User: The target is a Sel1 repeat family protein from Alphaproteobacteria.

Target sequence: MFFRRKLLRLSVICFGTMGASLVSLAQENADLPDLRRAYDLGEPGAALALGTALLESDEDAQWAQAIALLEQAASQGAPVYLLIADAYRDGLGVPVNLEKAANWYRIGAETGDGLAQFELGRMYLEGLGLTRDMVQAALYLQLASDRLTDPRLKEDAEAALAHAKWGADWKDWQEVKLLLQSWKPKRLSDLLN

Starting minibinder: MSRPSKRRMMTPLAFGLLDMAENPEEYGLDSLSLEDVAEFLGLSLEEVEEYEREYYSYYGSSR

Modelled complex:
Amino acid sequence: MFFRRKLLRLSVICFGTMGASLVSLAQENADLPDLRRAYDLGEPGAALALGTALLESDEDAQWAQAIALLEQAASQGAPVYLLIADAYRDGLGVPVNLEKAANWYRIGAETGDGLAQFELGRMYLEGLGLTRDMVQAALYLQLASDRLTDPRLKEDAEAALAHAKWGADWKDWQEVKLLLQSWKPKRLSDLLN
Amino acid sequence: MSRPSKRRMMTPLAFGLLDMAENPEEYGLDSLSLEDVAEFLGLSLEEVEEYEREYYSYYGSSR
């Protein structure tokens, strides 16, 4: 019985409703009916757990439902914003929507994720899902270049940054410099409200 | 028509869970083990360790 097993594990986590529920569900080896019941009851972390299980399945018809649940989980603070952004950019389980993709990349970029910063910077450079903006492109591409450690990805970020610099004037570069000097990662909770 | 490969979608999902394991305090956790990540994803520990190596290739050991 799902409730009895969950009650036996309530002492695992001291903070964070999503994290405590996620660890409990993983440690119980919950199956799809258990995960769906947890979701229907509104248990924290259940959207992440159920969405993950549906994405793992070989059932193609469940991918759209998996993406919707994972998007809900991301809105609740799960660190899956890159997955959701990629899904909207490429039409993976959902129709292409570049505006939504940019919004989800911005969540990751503003919290300091170098891959999200790279993708958002490229979207600003090319005007994909948002108004083309060389200042924002250069800002995020520089942040990405500073944060990424993979040499190939750093080279890609530097190449895109050089392209943004070609399209900008001197006053734009002063603005980018000031933005970089004051830039600080935001807390995920501050962005989701 | 839009059927992504499982690995293409699993990689950013695994990265998210690995970020929780690397930074548990940021998510309100005491800890999240690689074994927990493996069980959650339905993967072996070896498969999770492969994702962990890929994660570090992008982000290094500090963010």

Advisor: All structures here, and the effects of every mutation, come from computational prediction rather than measurement.

User: What does Tyr27Ile do in the binder's loop?

Advisor: Tyr27 has no dependable contacts, since the starting binder cannot be placed reliably on the target. The mutation is predicted to be harmful. Placement stays uncertain, so contacts offer no explanation.

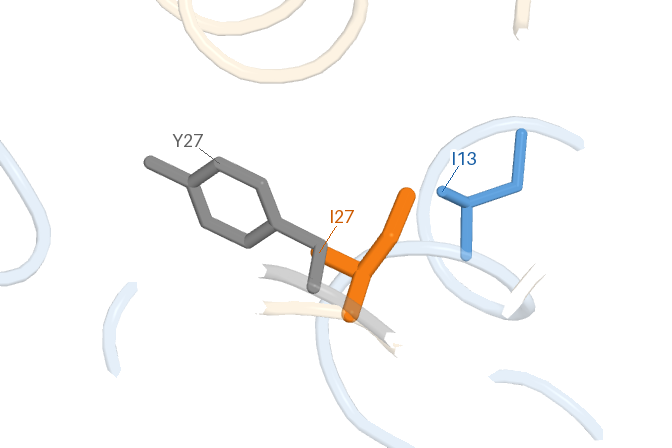
Tyr27Ile near target Ile13, with the old binder overlaid on the new pose, the old side chain gray, the new one orange and target residues blue. In every panel, a dashed line is a polar contact in that particular model; some don't hold up in repeat predictions, and the text doesn't count them.

User: What about Glu39Thr, in the binder's second helix?

Advisor: Glu39 likewise has no known partner. This mutation is predicted to be very helpful, and the design becomes the parent. The binder now settles into place, with Thr39 against target Ala26. A short, uncharged side chain probably suits that small nonpolar patch better than a long acid.

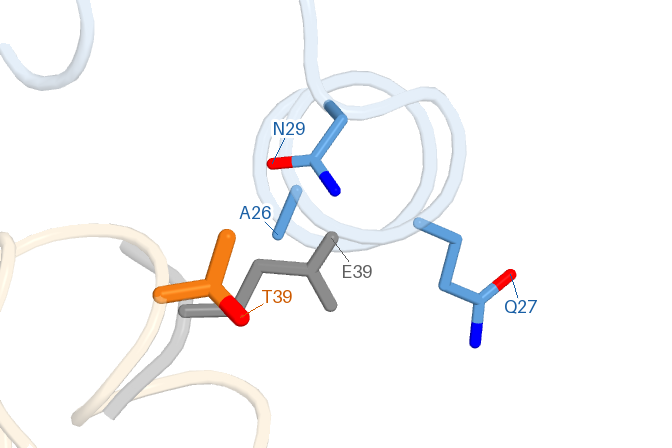
Glu39Thr with target Ala26, Gln27 and Asn29.

User: Leu13, in the first helix, rests against target Thr52 and Leu83. How does Leu13Glu fare?

Advisor: It is predicted to be very harmful, so the parent stays. The binder loses its defined position, probably because burying a charge against a largely nonpolar surface is costly.

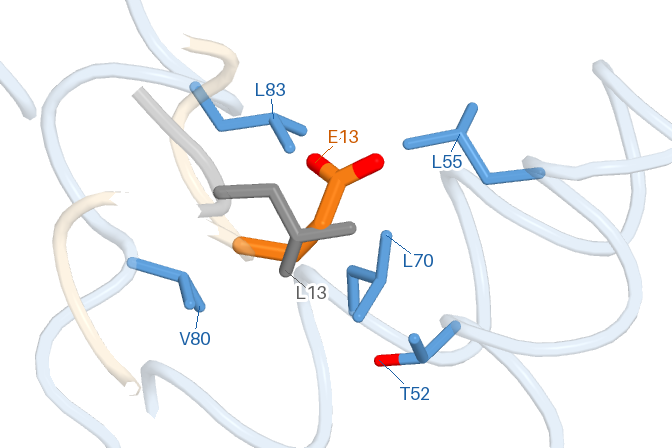
Leu13Glu overlaid on the parent's pose, with target Thr52, Leu55, Leu70, Val80 and Leu83.

User: Leu41, in the second helix, only grazes target Thr52 and Glu56. What happens with Leu41Tyr?

Advisor: The prediction is strongly harmful, and Leu41 stays. No reliable placement remains. Such light contacts hardly explain this, though leucine may support the binder's own fold.

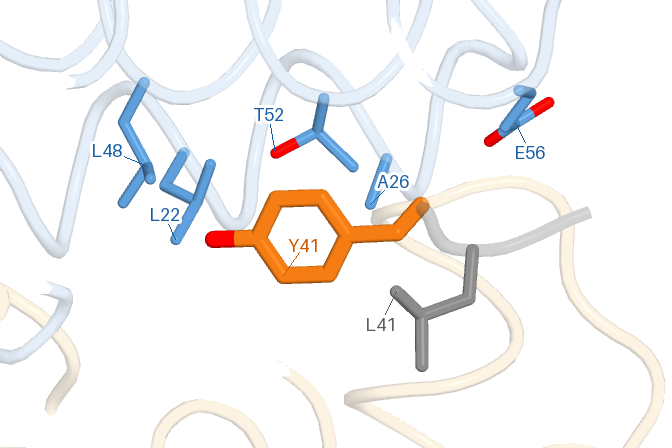
Leu41Tyr overlaid on the parent's pose, with target Leu22, Ala26, Leu48, Thr52 and Glu56.

User: And Leu29Phe, where the loop leucine lies against target Gly19?

Advisor: That is predicted to be harmless but no improvement, so it is not kept. The ring reaches target Leu22 and Val23 as well as Gly19. Binder Met20 also meets target Leu48, and binder Tyr27 gains a backbone hydrogen bond with Gly19. Extra contacts alone do not make a better design.

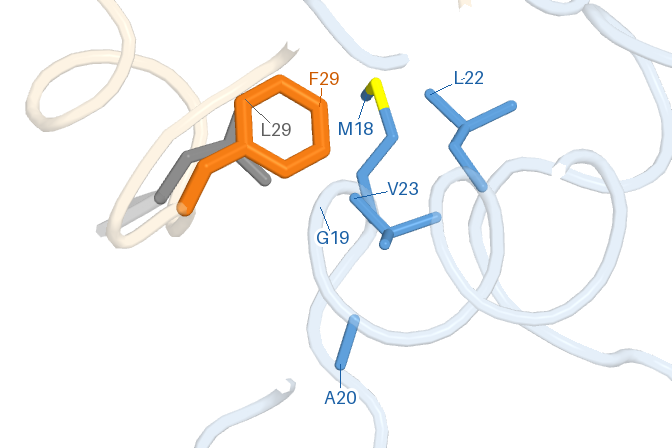
Leu29Phe with target Met18, Gly19, Ala20, Leu22 and Val23.

User: What does Leu41Ser do at that light contact with target Thr52 and Glu56?

Advisor: It is predicted to be very harmful and is dropped. The binding position becomes uncertain again. With a small and a large replacement both faring badly, crowding alone seems an unlikely cause.

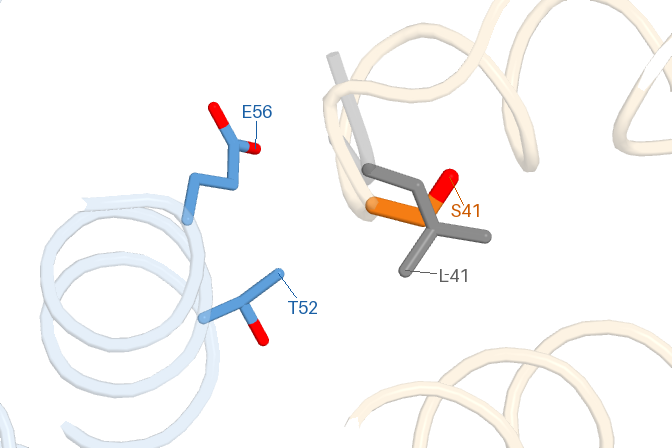
Leu41Ser overlaid on the parent's pose, with target Thr52 and Glu56.

User: Tyr58, in the third helix, contacts target Leu115, Asp150 and Leu153, and its backbone hydrogen-bonds to Thr149. What about Tyr58Arg?

Advisor: This one is predicted to be harmful, leaving the parent unchanged. Arginine keeps the Thr149 bonds and the Leu153 contact but loses the other two. The binder shifts, and its Phe15 also leaves target Leu115. A flat ring probably covers these leucines better than a flexible, charged chain.

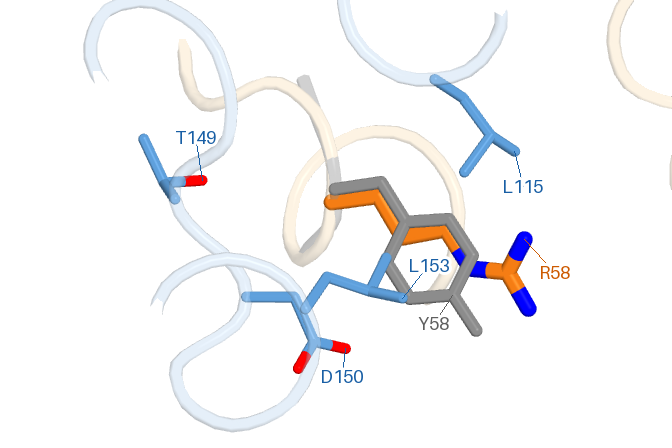
Tyr58Arg with target Leu115, Thr149, Asp150 and Leu153.

User: Pro12, in the first helix, sits against target Leu82 and Leu83. How does Pro12Tyr do?

Advisor: It is predicted to be very helpful and gives the new parent. Tyr12 keeps both leucines and adds target Asp86. Binder Arg8 forms a salt bridge with Asp86, binder Ser5 reaches target Leu92, and binder Met9 trades target Leu55 for Asp86. Removing proline may regularize the helix, while the larger side chain may fill the site better.

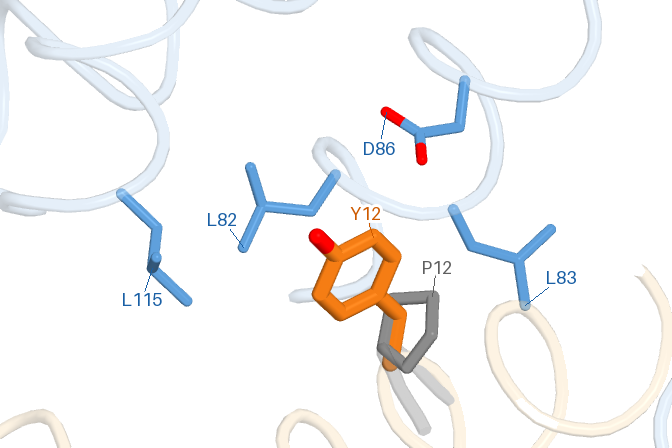
Pro12Tyr with target Leu82, Leu83, Asp86 and Leu115.

User: Leu41 still just brushes target Thr52 and Glu56. What about Leu41Glu?

Advisor: The mutation is predicted to be severely harmful and is set aside. The binder no longer docks reliably. Repulsion from Glu56 could contribute, but the uncharged replacements also suffer, which points to losing leucine itself.

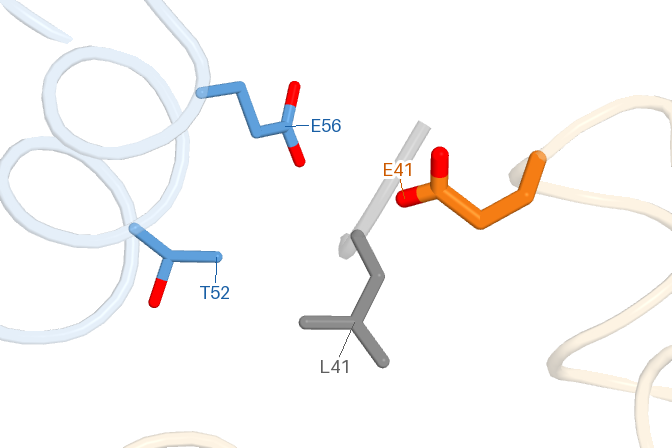
Leu41Glu overlaid on the parent's pose, with target Thr52 and Glu56.

User: Tyr27 now lies against target Pro79. What does Tyr27Phe do?

Advisor: The predicted effect is neutral, so tyrosine stays. Phe27 keeps Pro79 and adds a backbone hydrogen bond with target Gly19, while binder Phe15 loses target Leu115. The hydroxyl seems dispensable in this parent. The ring may matter more, although isoleucine was tried only in the poorly placed starting binder.

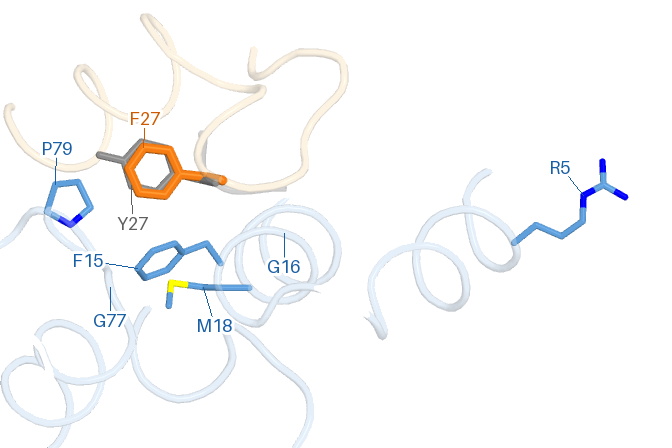
Tyr27Phe with target Arg5, Phe15, Gly16, Met18, Gly77 and Pro79.

User: And Leu41Phe, at the same glancing contact with target Thr52 and Glu56?

Advisor: It is predicted to be harmful and is not kept. The binder stays docked, with the ring pressed more fully against both residues. The penalty is milder than for tyrosine, serine or glutamate, suggesting that this position needs both nonpolar character and leucine's shape.

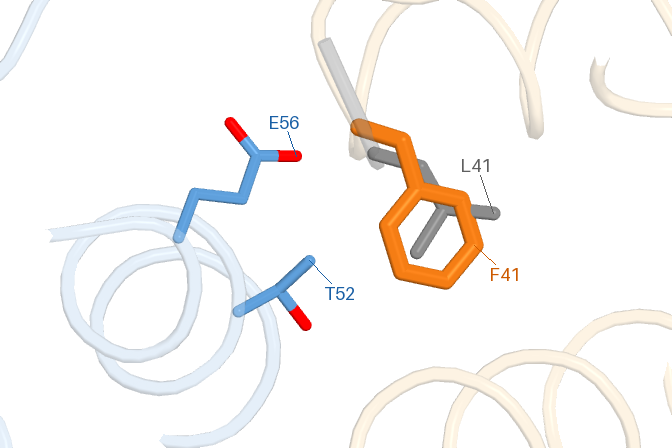
Leu41Phe with target Thr52 and Glu56.

User: Arg63, at the binder's tail, has no consistent partner on the target. What happens with Arg63Ala?

Advisor: It is predicted to be harmless, with no gain, and the parent stands. Alanine finds no lasting contact either, so the tail's tip probably contributes little.

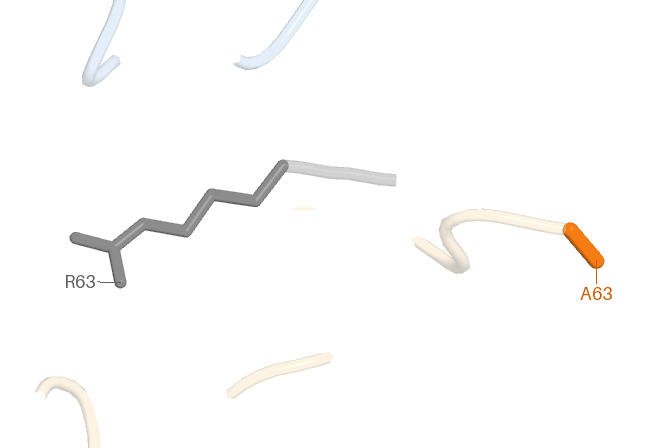
Arg63Ala, with the old binder overlaid on the new pose and no target residue close enough to draw.

User: Met9, in the first helix, nestles among target Trp63, Leu83, Asp86 and Leu92. How about Met9Phe?

Advisor: A very harmful effect is predicted, so methionine stays. The ring keeps those partners and adds target Leu55, Ile67 and Ala87, and binder Gly28 gains a backbone bond with target Gly16. However, binder Met10 and Leu13 both lose Leu55. A rigid ring may push its neighbors away where flexible methionine accommodates them.

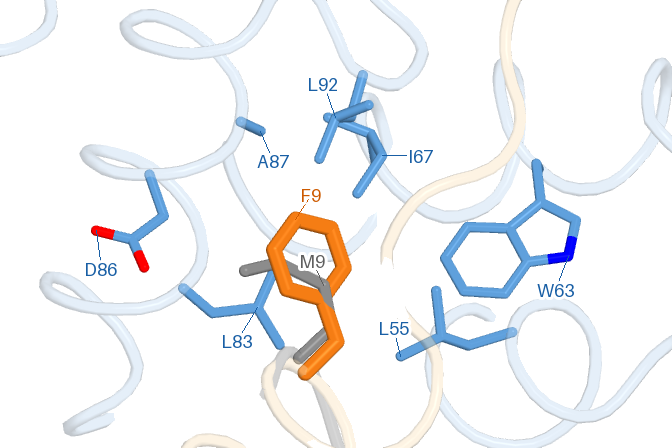
Met9Phe with target Leu55, Trp63, Ile67, Leu83, Asp86, Ala87 and Leu92.

User: Phe40, in the second helix, touches target Leu22, Ala26 and Ala49. What does Phe40Ile do?

Advisor: It is predicted to be helpful, and this design becomes the parent. Ile40 keeps Leu22 and Ala26 but gives up Ala49. Binder Met9 regains target Leu55, while binder Met1, Lys6 and Met20 lose target Leu92, Trp63 and Leu48, respectively. A smaller side chain may seat the helices better, though the contacts do not clearly explain the gain.

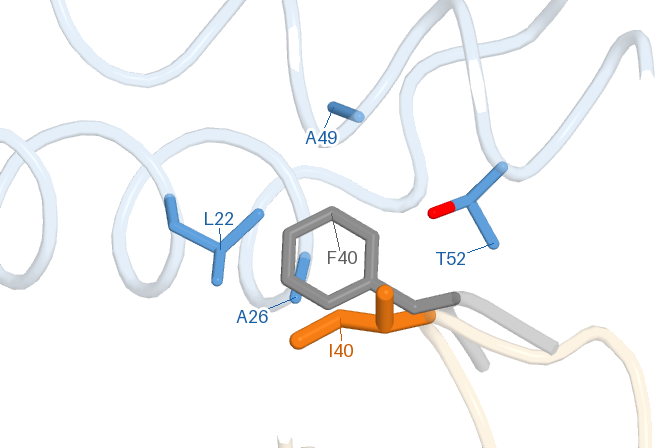
Phe40Ile with target Leu22, Ala26, Ala49 and Thr52.

User: Asp19, in the first helix, only skims target Pro79. How does Asp19Arg fare?

Advisor: The mutation is predicted to be helpful and is carried forward. Arg19 forms a salt bridge with target Asp113, lies along Pro79 and Tyr81, and hydrogen-bonds to Tyr81 and the Pro79 backbone. Binder Leu13 also contacts target Leu83, and binder Tyr27 bonds to the backbone of target Gly77. Arginine's reach and positive charge likely suit this acidic edge better than a short acid.

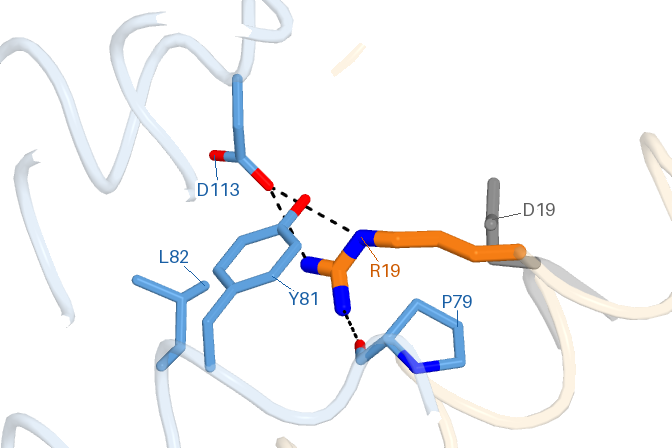
Asp19Arg with target Pro79, Tyr81, Leu82 and Asp113.

User: Tyr12 covers target Leu82, Leu83 and Asp86. What about Tyr12Leu?

Advisor: It is predicted to make no real difference, so tyrosine stays. Leucine keeps all three contacts. Binder Arg8 loses a salt bridge with target Asp90 but also escapes the like charge of target Arg89. The earlier gain here therefore seems to come from replacing proline with a sizable, helix-compatible residue, aromatic or not.

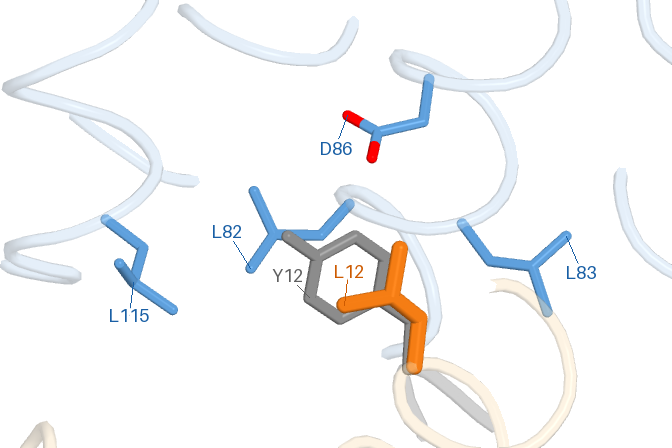
Tyr12Leu with target Leu82, Leu83, Asp86 and Leu115.

User: Which design is best overall?

Advisor: The best carries Pro12Tyr + Asp19Arg + Glu39Thr + Phe40Ile. It is predicted to be far better than the start, with a well-defined interface.

Final sequence: MSRPSKRRMMTYLAFGLLRMAENPEEYGLDSLSLEDVATILGLSLEEVEEYEREYYSYYGSSR

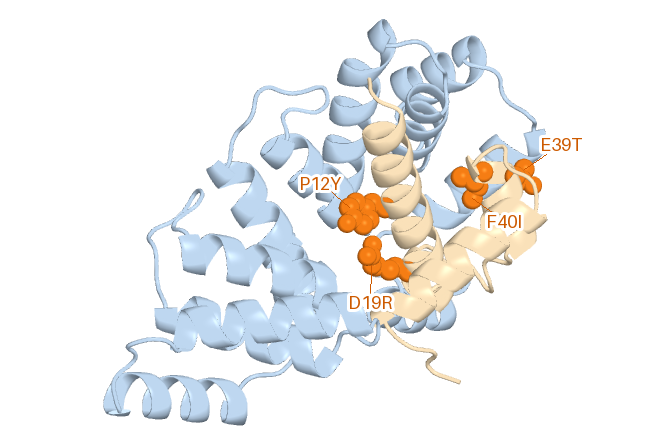
The final complex, with the target pale blue, the binder pale orange and the changed side chains as orange spheres.

User: What does this target want from a binder?

Advisor: The predictions favor a first helix that covers target Leu55, Trp63, Leu82 and Leu83, using flexible methionine at binder position 9, tyrosine or leucine at 12, and leucine at 13. Arginines at 8 and 19 pair with target Asp86, Asp90 and Asp113, although only 19 was varied.

Further along the binder, they favor an aromatic ring at 27 by target Pro79, threonine at 39 and isoleucine at 40 by target Ala26, leucine at 41 despite its light contact, and tyrosine at 58 over target Leu115 and Leu153. Positions 29 and 63 tolerate the changes tried.

They disfavor proline at 12, acids at 13, 19 and 39, phenylalanine at 9 and 40, arginine at 58, and every replacement tried at 41.